Side-chain preferences of a minibinder directed at a DUF2141 protein

The target was a DUF2141 domain-containing protein from Lewinellaceae, represented by a sequence that may cover only one domain: MLALLFHLLLLVPGPQSVDLIVTTTGEATGKVHVAVFATPEDFASDASLTGTVQPFTQPSTKLALDLPAAGTYVFAAFQDLNGNGKLDTNFLGVPTEPYGFTRTPPSKWRSPSFGEVATEIGDGAAVARIQLKTWKEY

Its binding site combined strands and short helices with loops rich in aromatic and aliphatic residues. The starting binder was a helical design of 89 residues: EEEEIEELLEELLEVAESYLEYLQEEEGGDEEAIRFMERLIQILEFLKENIYDPDVRYLLFRVFSYLRRYFQRVFGPWVAFLKRIFRFQ

Computed backbone of the complex, before any changes:
């Protein structure tokens, strides 16, 4: 029992830091809203590991995030241009504010799965990137 | 007034044309949806060319209302998902 528990503790990865770099194709104004998901189940149920809001800066916004371990994560972001805290849509329901994921979604007509937009965060200093685009740019 | 209607028609055409491209590129594509969207684009182009005709104006409101509901069904689950993942409490 103790030897198995000790062996399990040696296998658990330690905390992992990541620098998330968020860019936009348009003007870097307003606020960037970020959400992080650790598992496909959490992504499907919108149970984010963490969420944060920060003013957008030129030419990019850099966020230092702490993750519980190295592994596969989804980072998602949108640009809140008018400061209302919501992703705005037009009369057809099309998003009007830029958004993005760590990998480009394969379609702008349906939600992506975790595996379609996730990225690997390895040991040591890691960097993740999101390029925010309007719906029309996808 | 007419300027606003023209802008809405341009936006609607852009979305409809983009959706048609998506339907055409999809494997096992829905040919009924493709034909339907092709006809809607033709109707929208006609409306855009004839925006000052009073009879066309009546038809505009019916077409806008229909296409708003149509695309709300196309986008609804996707946009609801996006709004949920960025929800803060």
């Amino acid at each position: 029992m103790l030897a198995l528990l000790f062996h399990l503790l040696l296998l658990v990865p330690g905390p992992q830091s990541v620098d998330l770099i968020v860019t936009t194709t348009g003007e870097a104004t307003g606020k960037v809203h970020v959400a992080v998901f650790a598992t496909p189940e959490d992504f499907a149920s919108d149970a984010s590991l963490t969420g944060t809001v920060q003013p957008f800066t030129q030419p990019s916004t850099k966020l230092a995030l702490d993750l519980p371990a190295a592994g596969t994560y989804v980072f998602a972001a949108f640009q809140d241009l008018n400061g209302n805290g919501k992703l705005d849509t037009n009369f057809l329901g099309v998003p009007t504010e830029p958004y993005g994921f760590t990998r480009t979604p394969p379609s702008k007509w349906r939600s992506p799965s975790f595996g379609e937009v996730a990225t690997e965060i390895g040991d040591g200093a890691a960097v993740a990137r999101i390029q925010l685009k309007t719906w029309k740019e996808y | 007034e007419e300027e606003e209607i023209e802008e809405l028609l341009e936006e609607l055409l852009e979305v409809a044309e983009s959706y048609l491209e998506y339907l055409q590129e999809e494997e096992g594509g829905d040919e009924e949806a493709i034909r339907f969207m092709e006809r809607l684009i033709q109707i929208l182009e006609f409306l855009k060319e004839n925006i000052y005709d009073p009879d066309v104006r009546y038809l505009l409101f019916r077409v806008f209302s229909y296409l708003r509901r149509y695309f709300q069904r196309v986008f609804g689950p996707w946009v609801a998902f996006l709004k949920r993942i960025f929800r803060f409490q």

All structures and effects on binding were computed, not measured. In the starting model, binder helices 1 and 3 met target Phe91, Leu92, Trp109 and Trp135, while helix 4 lay across a hydrophobic surface including Phe37 and Phe101. Each variant was compared with the baseline, the best design up to that point. Throughout, substitutions refer to the binder, and the residues they contacted belong to the target.

The first variant, p.Glu11Arg with p.Arg84Lys, was inferior by the score. In helix 1, Glu11 had hydrogen-bonded to Asn90, packed against Phe91 and formed a salt bridge with Lys136; arginine, like-charged with that lysine, held no lasting contact. In helix 4, Lys84 still touched Asp46 but lacked the former salt bridge. Either loss could have contributed.

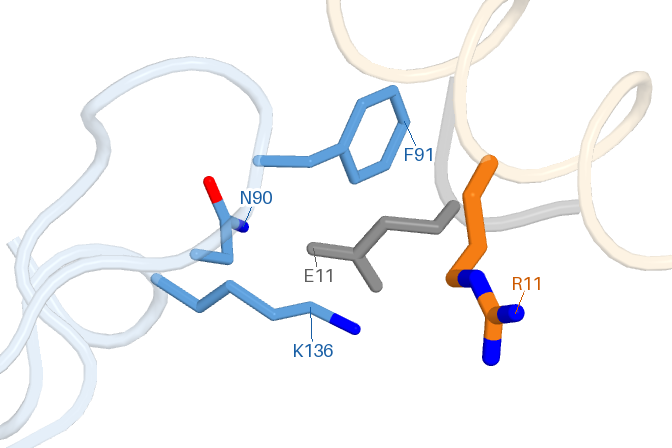
The p.Glu11Arg substitution beside Asn90, Phe91 and Lys136, with the old side chain gray, the new one orange and target residues blue. In every panel, a dashed line is a polar contact in that particular model; the text follows the consensus of the predictions, so the two can differ.

For p.Leu12Phe with p.Phe86Ile, the predicted effect was negative. Phe12 added Phe91 to its Leu92 contact, but binder Leu8 lost Phe91. In helix 4, Phe86 had covered strand residues Ala35, Ala76, Ala77 and Phe78, of which isoleucine reached only Phe78. A broad ring probably suited this alanine-rich surface better.

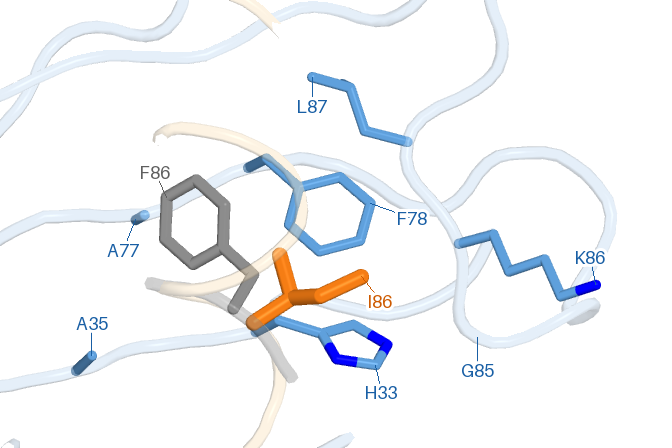
The p.Phe86Ile substitution near target Ala35, Ala77 and Phe78.

Combining p.Phe71His and p.Ile85Arg gave a far inferior score, and no reliable binding mode emerged. Phe71 in helix 3 had rested against Leu92, and Ile85 in helix 4 against Phe37 and Phe101. Both substitutions brought polar groups to hydrophobic partners, a plausible cause.

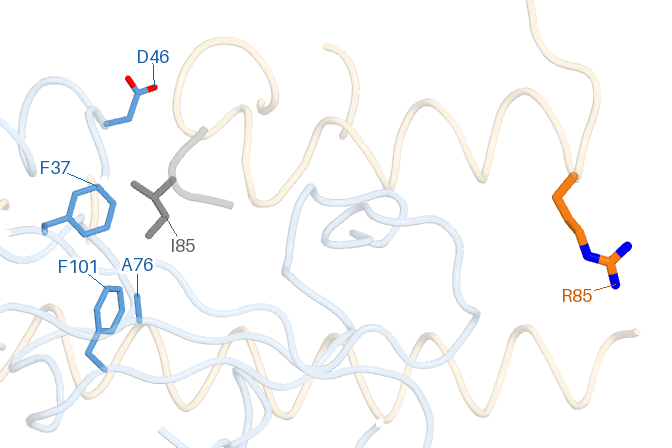
The p.Ile85Arg substitution, overlaid on the baseline pose, near target Phe37 and Phe101.

The predicted effect of p.Leu12Trp with p.Val15Arg was strongly negative, and the binder could not be placed with confidence. Both original helix 1 residues had packed against Leu92, and Val15 also against Trp135. A bulky indole and a long charged chain may have fitted poorly where compact aliphatic groups had sat.

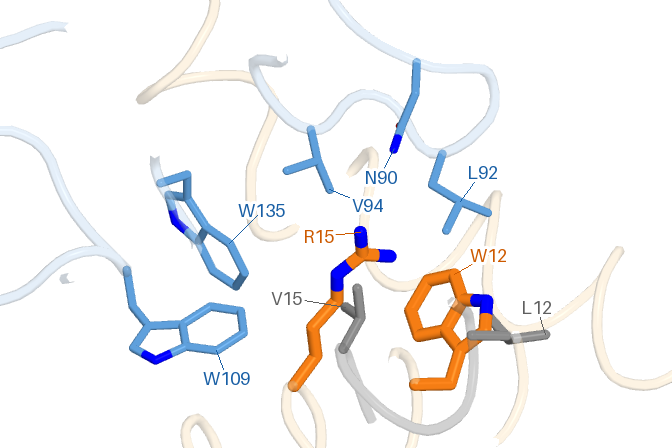
The p.Val15Arg and p.Leu12Trp substitutions near target Leu92 and Trp135.

With p.Glu14Leu and p.Phe86Val, the design was inferior by the score. Leucine could not continue the salt bridge from Glu14 to Lys136, and the one from Glu11 also disappeared. Val86 touched only His33, leaving the strand surface that phenylalanine had covered. Both charge pairing and hydrophobic coverage were thus reduced.

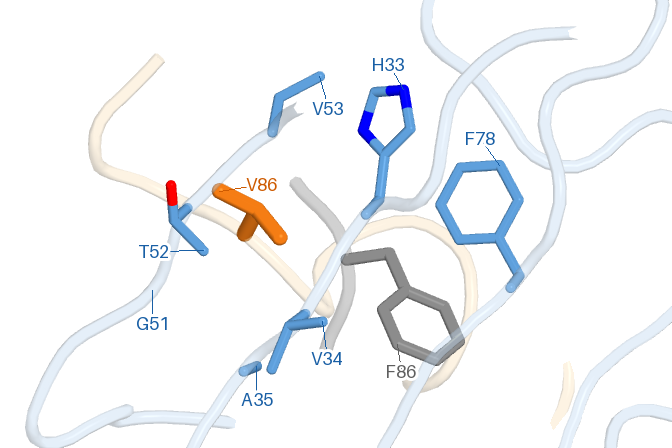
The p.Phe86Val substitution near target His33, Ala35 and Phe78.

The pair p.Leu8Trp and p.Phe71Asp scored far below the baseline, yielding no dependable model of the complex. Leu8 had contacted Phe91, and Phe71 had contacted Leu92. A carboxylate beside leucine is costly to desolvate, although the added bulk at position 8 could also have been responsible.

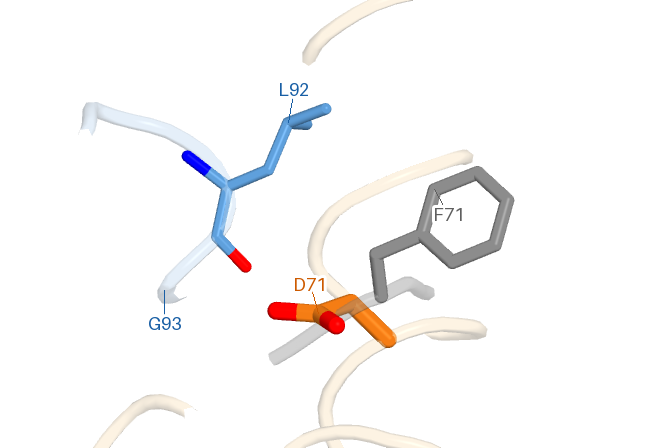
The p.Phe71Asp substitution, overlaid on the baseline pose, beside target Leu92 and Gly93.

Introducing p.Leu82Gln and p.Lys83Ala into helix 4 had a large negative predicted effect. Gln82 retained Leu87 but exchanged Phe101 for Pro95, and binder Trp78 lost its hydrogen bond to the Lys108 backbone. Because Lys83 had only grazed the target, the polar amide in a hydrophobic setting was the likelier cause.

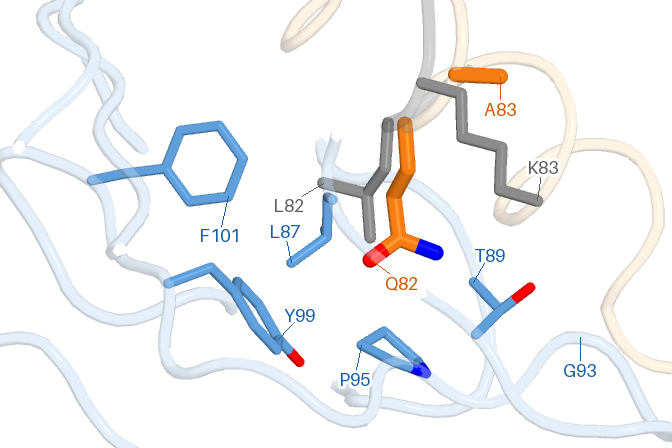
The p.Leu82Gln and p.Lys83Ala substitutions near target Leu87, Pro95 and Phe101.

The variant carrying p.Leu8Arg and p.Ser18Ile was superior by the score and became the baseline. In helix 1, serine had scarcely reached Trp109 and Trp135, whereas isoleucine packed against both, plausibly filling space beside the rings. Arg8 preserved the Phe91 contact, and binder Phe64 joined it there. The gain came despite loss of the salt bridge from Glu11 to Lys136.

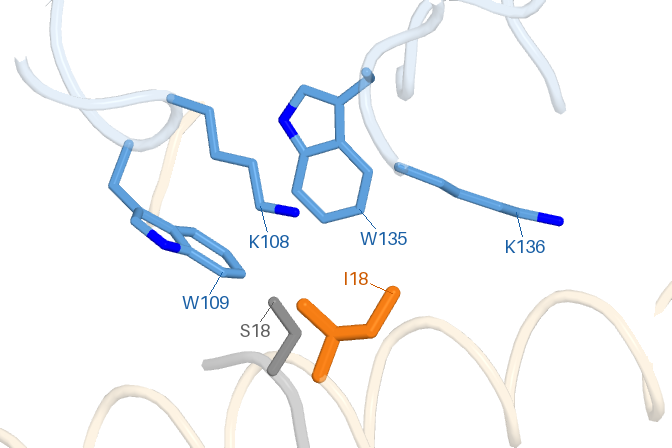
The p.Ser18Ile substitution beside target Trp109 and Trp135.

For p.Pro77Asp with p.Trp78Leu, the predicted effect was positive, and both were carried forward. In helix 4, Asp77 made a hydrogen bond to Ser111, where proline had made no stable contact. Leu78 kept only Trp109 and Arg110, giving up Tyr99, Phe101, Ser111, Pro112 and the Lys108 backbone bond. The new hydrogen bond or an easier fit may have compensated, but the contacts alone did not explain the gain.

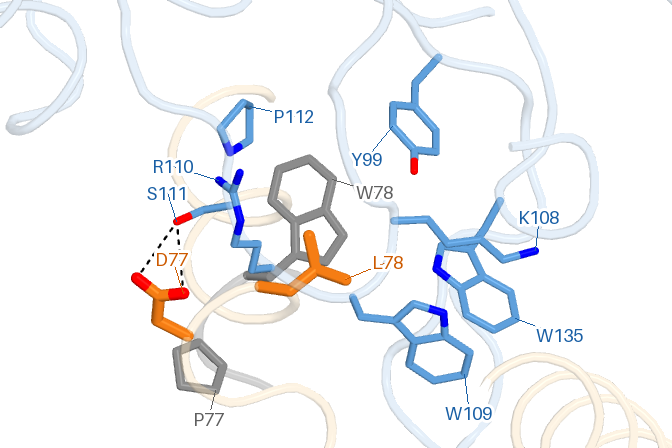
The p.Trp78Leu and p.Pro77Asp substitutions near target Trp109, Arg110 and Ser111.

Against this new baseline, p.Arg68Asp with p.Ile85Lys was inferior by the score. Arg68 in helix 3 had donated a hydrogen bond to the Phe91 backbone and packed against Leu92; the short aspartate only brushed them. Lys85 left Phe101 but gained a salt bridge to Asp46 and a hydrogen bond to the Phe43 backbone. These polar gains apparently did not offset the losses.

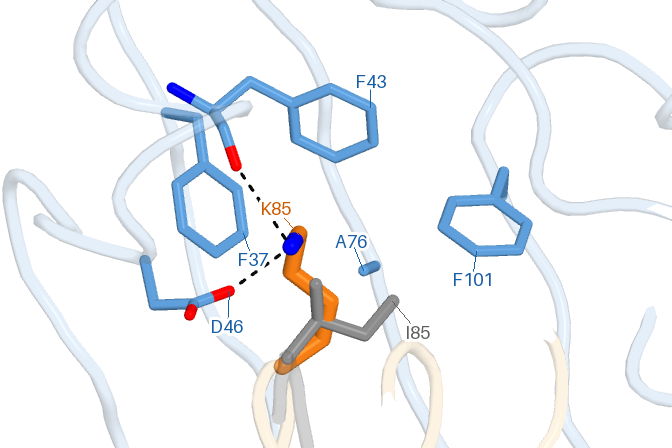
The p.Ile85Lys substitution among target Phe37, Phe43, Asp46 and Phe101.

The predicted effect of p.Tyr22Phe with p.Arg68Lys was neutral, so the baseline stood. Phe22 in helix 1 packed against Trp109 as tyrosine had, suggesting that the hydroxyl was dispensable. Lys68 lay against Phe91 and Leu92 without the backbone hydrogen bond, although binder Glu11 now formed one to Phe91.

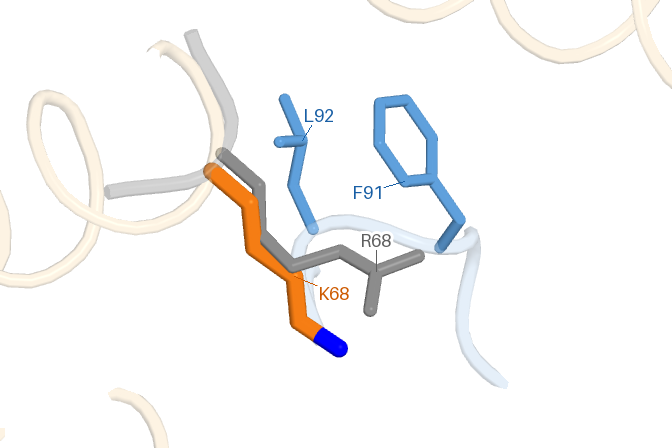
The p.Arg68Lys substitution beside target Phe91 and Leu92.

Pairing p.Tyr22Phe with p.Val79Arg left the score about level, and neither was retained. The Trp109 contact again survived, and Arg79 in helix 4 touched Gly93 as valine had. This position may have been open enough for the charge to remain solvated.

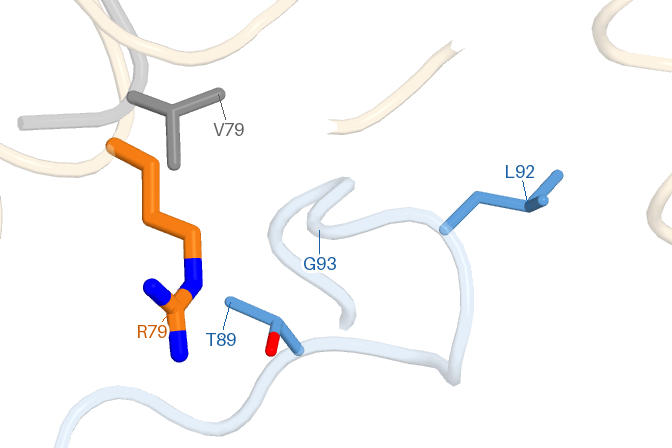
The p.Val79Arg substitution near target Thr89, Leu92 and Gly93.

Together, p.Arg68Leu and p.Leu78Lys had a negative predicted effect. Leu68 kept Phe91 but lost the hydrogen bond and Leu92. Lys78 lost Arg110 and hardly reached Trp109, perhaps repelled by the basic residues of that loop. The binder also shifted on the target, breaking the salt bridge from Glu14 to Lys136.

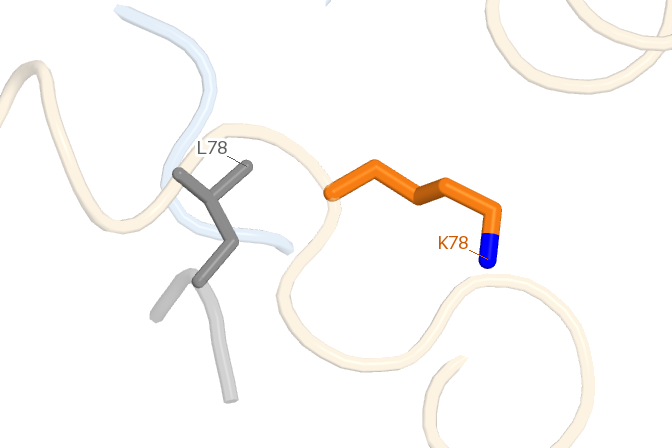
The p.Leu78Lys substitution, with the previous binder overlaid on the new pose and no target residue near enough to show.

The combination of p.Leu82Met and p.Arg84Phe was comparable to the baseline by the score and was not adopted. Methionine kept the contacts with Pro95 and Tyr99 and added Leu87, consistent with a need for hydrophobic character here. Phe84 still lay against Asp46, and losing the arginine's hydrogen bond to the Ala44 backbone brought no evident net cost.

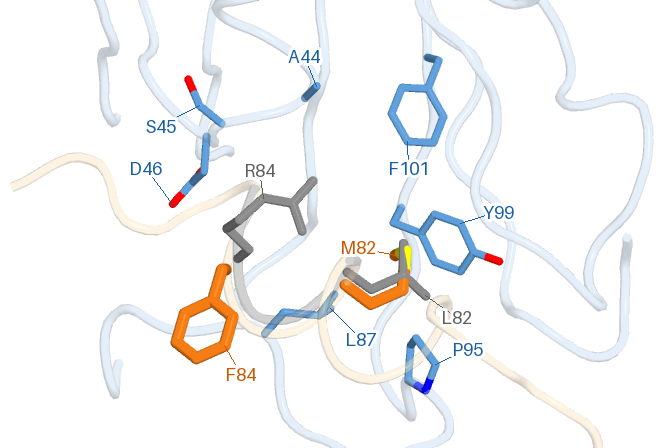
The p.Leu82Met and p.Arg84Phe substitutions near target Ala44, Asp46, Leu87, Pro95 and Tyr99.

A variant with p.Arg8Gln and p.Leu12Pro proved inferior by the score. Gln8 made only marginal contact with Phe91, and binder Arg68 lost its hold on Phe91 and Leu92. Pro12 still touched both, but proline lacks the amide hydrogen needed within a helix and may have distorted helix 1.

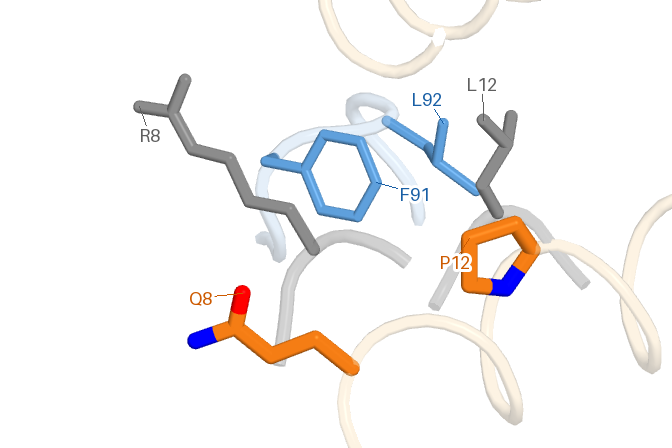
The p.Leu12Pro and p.Arg8Gln substitutions beside target Phe91 and Leu92.

For p.Arg8Glu with p.Leu12Phe, the predicted effect was negative. Both residues kept their partners, Phe91 for position 8 and Phe91 and Leu92 for position 12, while binder Phe64 lost Phe91. Crowding by the new ring or the charge reversal might have mattered, but the contacts offered little explanation.

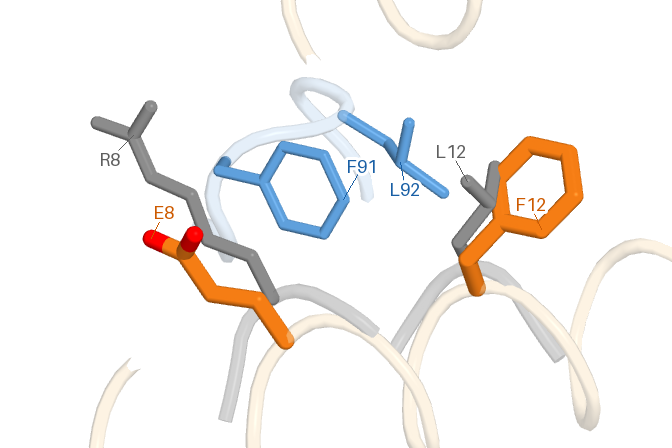
The p.Leu12Phe and p.Arg8Glu substitutions beside target Phe91 and Leu92.

Shortening two helix 3 side chains through p.Phe64Leu and p.Leu67Ala produced an inferior score. Phe64 had packed against Phe91 and Leu67 had skimmed Leu92, but neither replacement maintained contact. Binder Leu12 also lost Phe91, suggesting that this ring was best enclosed by several side chains together.

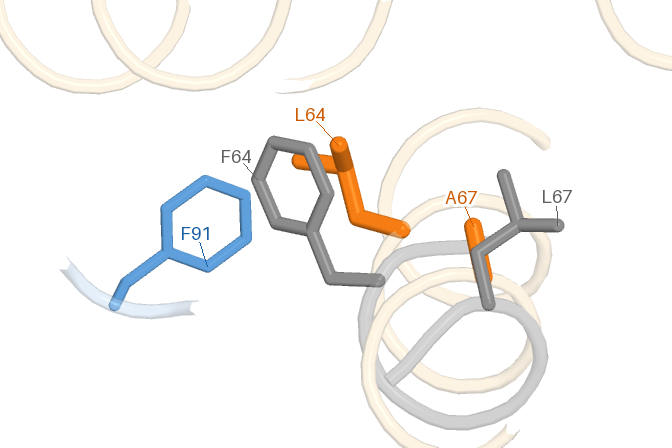
The p.Phe64Leu and p.Leu67Ala substitutions near target Phe91.

The substitutions p.Phe86Ile and p.Phe88His were jointly negative in predicted effect. Ile86 retained Ala76, Ala77 and Phe78 and gained His33, but lost Leu87 and Tyr99. Position 88, in the terminal loop, was peripheral before and after, so the missing ring at position 86 was the more probable cause.

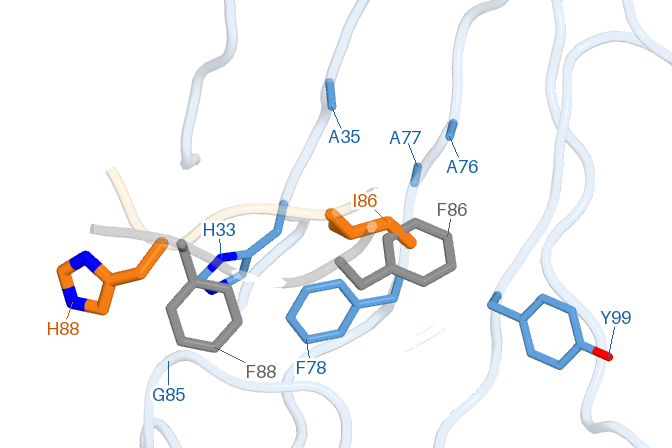
The p.Phe86Ile and p.Phe88His substitutions near target His33, Ala76, Phe78 and Tyr99.

With p.Ile18Leu and p.Val74Met, the design was inferior by the score. Leu18 kept both tryptophans but lost a contact that isoleucine had made with Lys136. Met74 in helix 3 still met Trp109, while binder Leu78 no longer did. The shape of the β-branched residues may have mattered as well as their hydrophobicity.

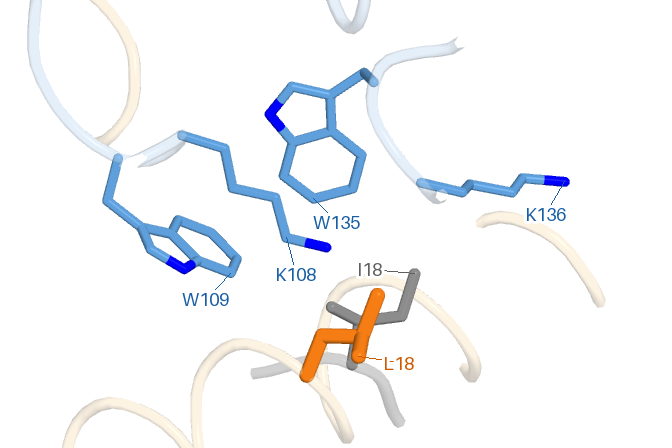
The p.Ile18Leu substitution near target Trp109, Trp135 and Lys136.

The best design overall carried p.Leu8Arg, p.Ser18Ile, p.Pro77Asp and p.Trp78Leu. It was far superior to the start by the score, with a confidently predicted interface, and had this sequence: EEEEIEERLEELLEVAEIYLEYLQEEEGGDEEAIRFMERLIQILEFLKENIYDPDVRYLLFRVFSYLRRYFQRVFGDLVAFLKRIFRFQ

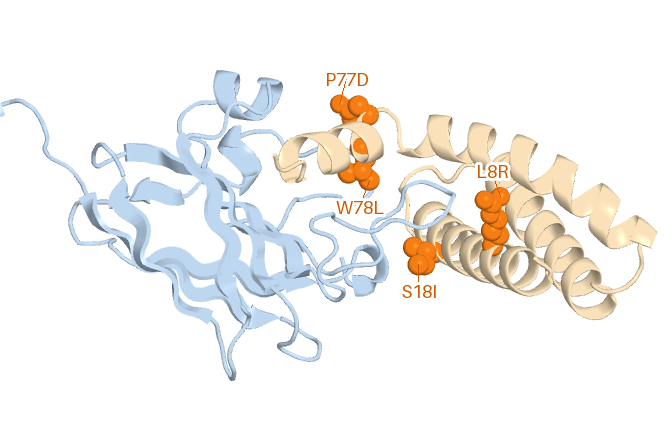
The final complex, with the target pale blue, the binder pale orange and side chains differing from the start shown as orange spheres.

Because substitutions came in pairs, preferences at single positions remained inferences. The predictions favored enclosing target Phe91 and Leu92 with binder Arg8, Leu12, Phe64 and a long basic residue at position 68. Around target Trp109 and Trp135, they favored compact aliphatic residues at binder positions 15, 18, 74 and 78, alongside aromatic rings at 19, 22 and 75. Helix 4 did best with leucine or methionine at 82, isoleucine at 85 against target Phe37 and Phe101, and phenylalanine at 86 over the strands. Polar contacts from binder Glu11, Glu14 and Asp77 to target Asn90, Lys136 and Ser111, respectively, complemented this packing, while positions 79 and 84 appeared tolerant.

The predictions disfavored polar or charged replacements at binder positions 15, 71, 78, 82 and 85, aromatic residues or proline at 12, and smaller side chains at 64 and 86. Overall, they favored well-fitted hydrophobic side chains against the target's exposed rings, with polar groups placed where a partner awaited them and no packing was sacrificed.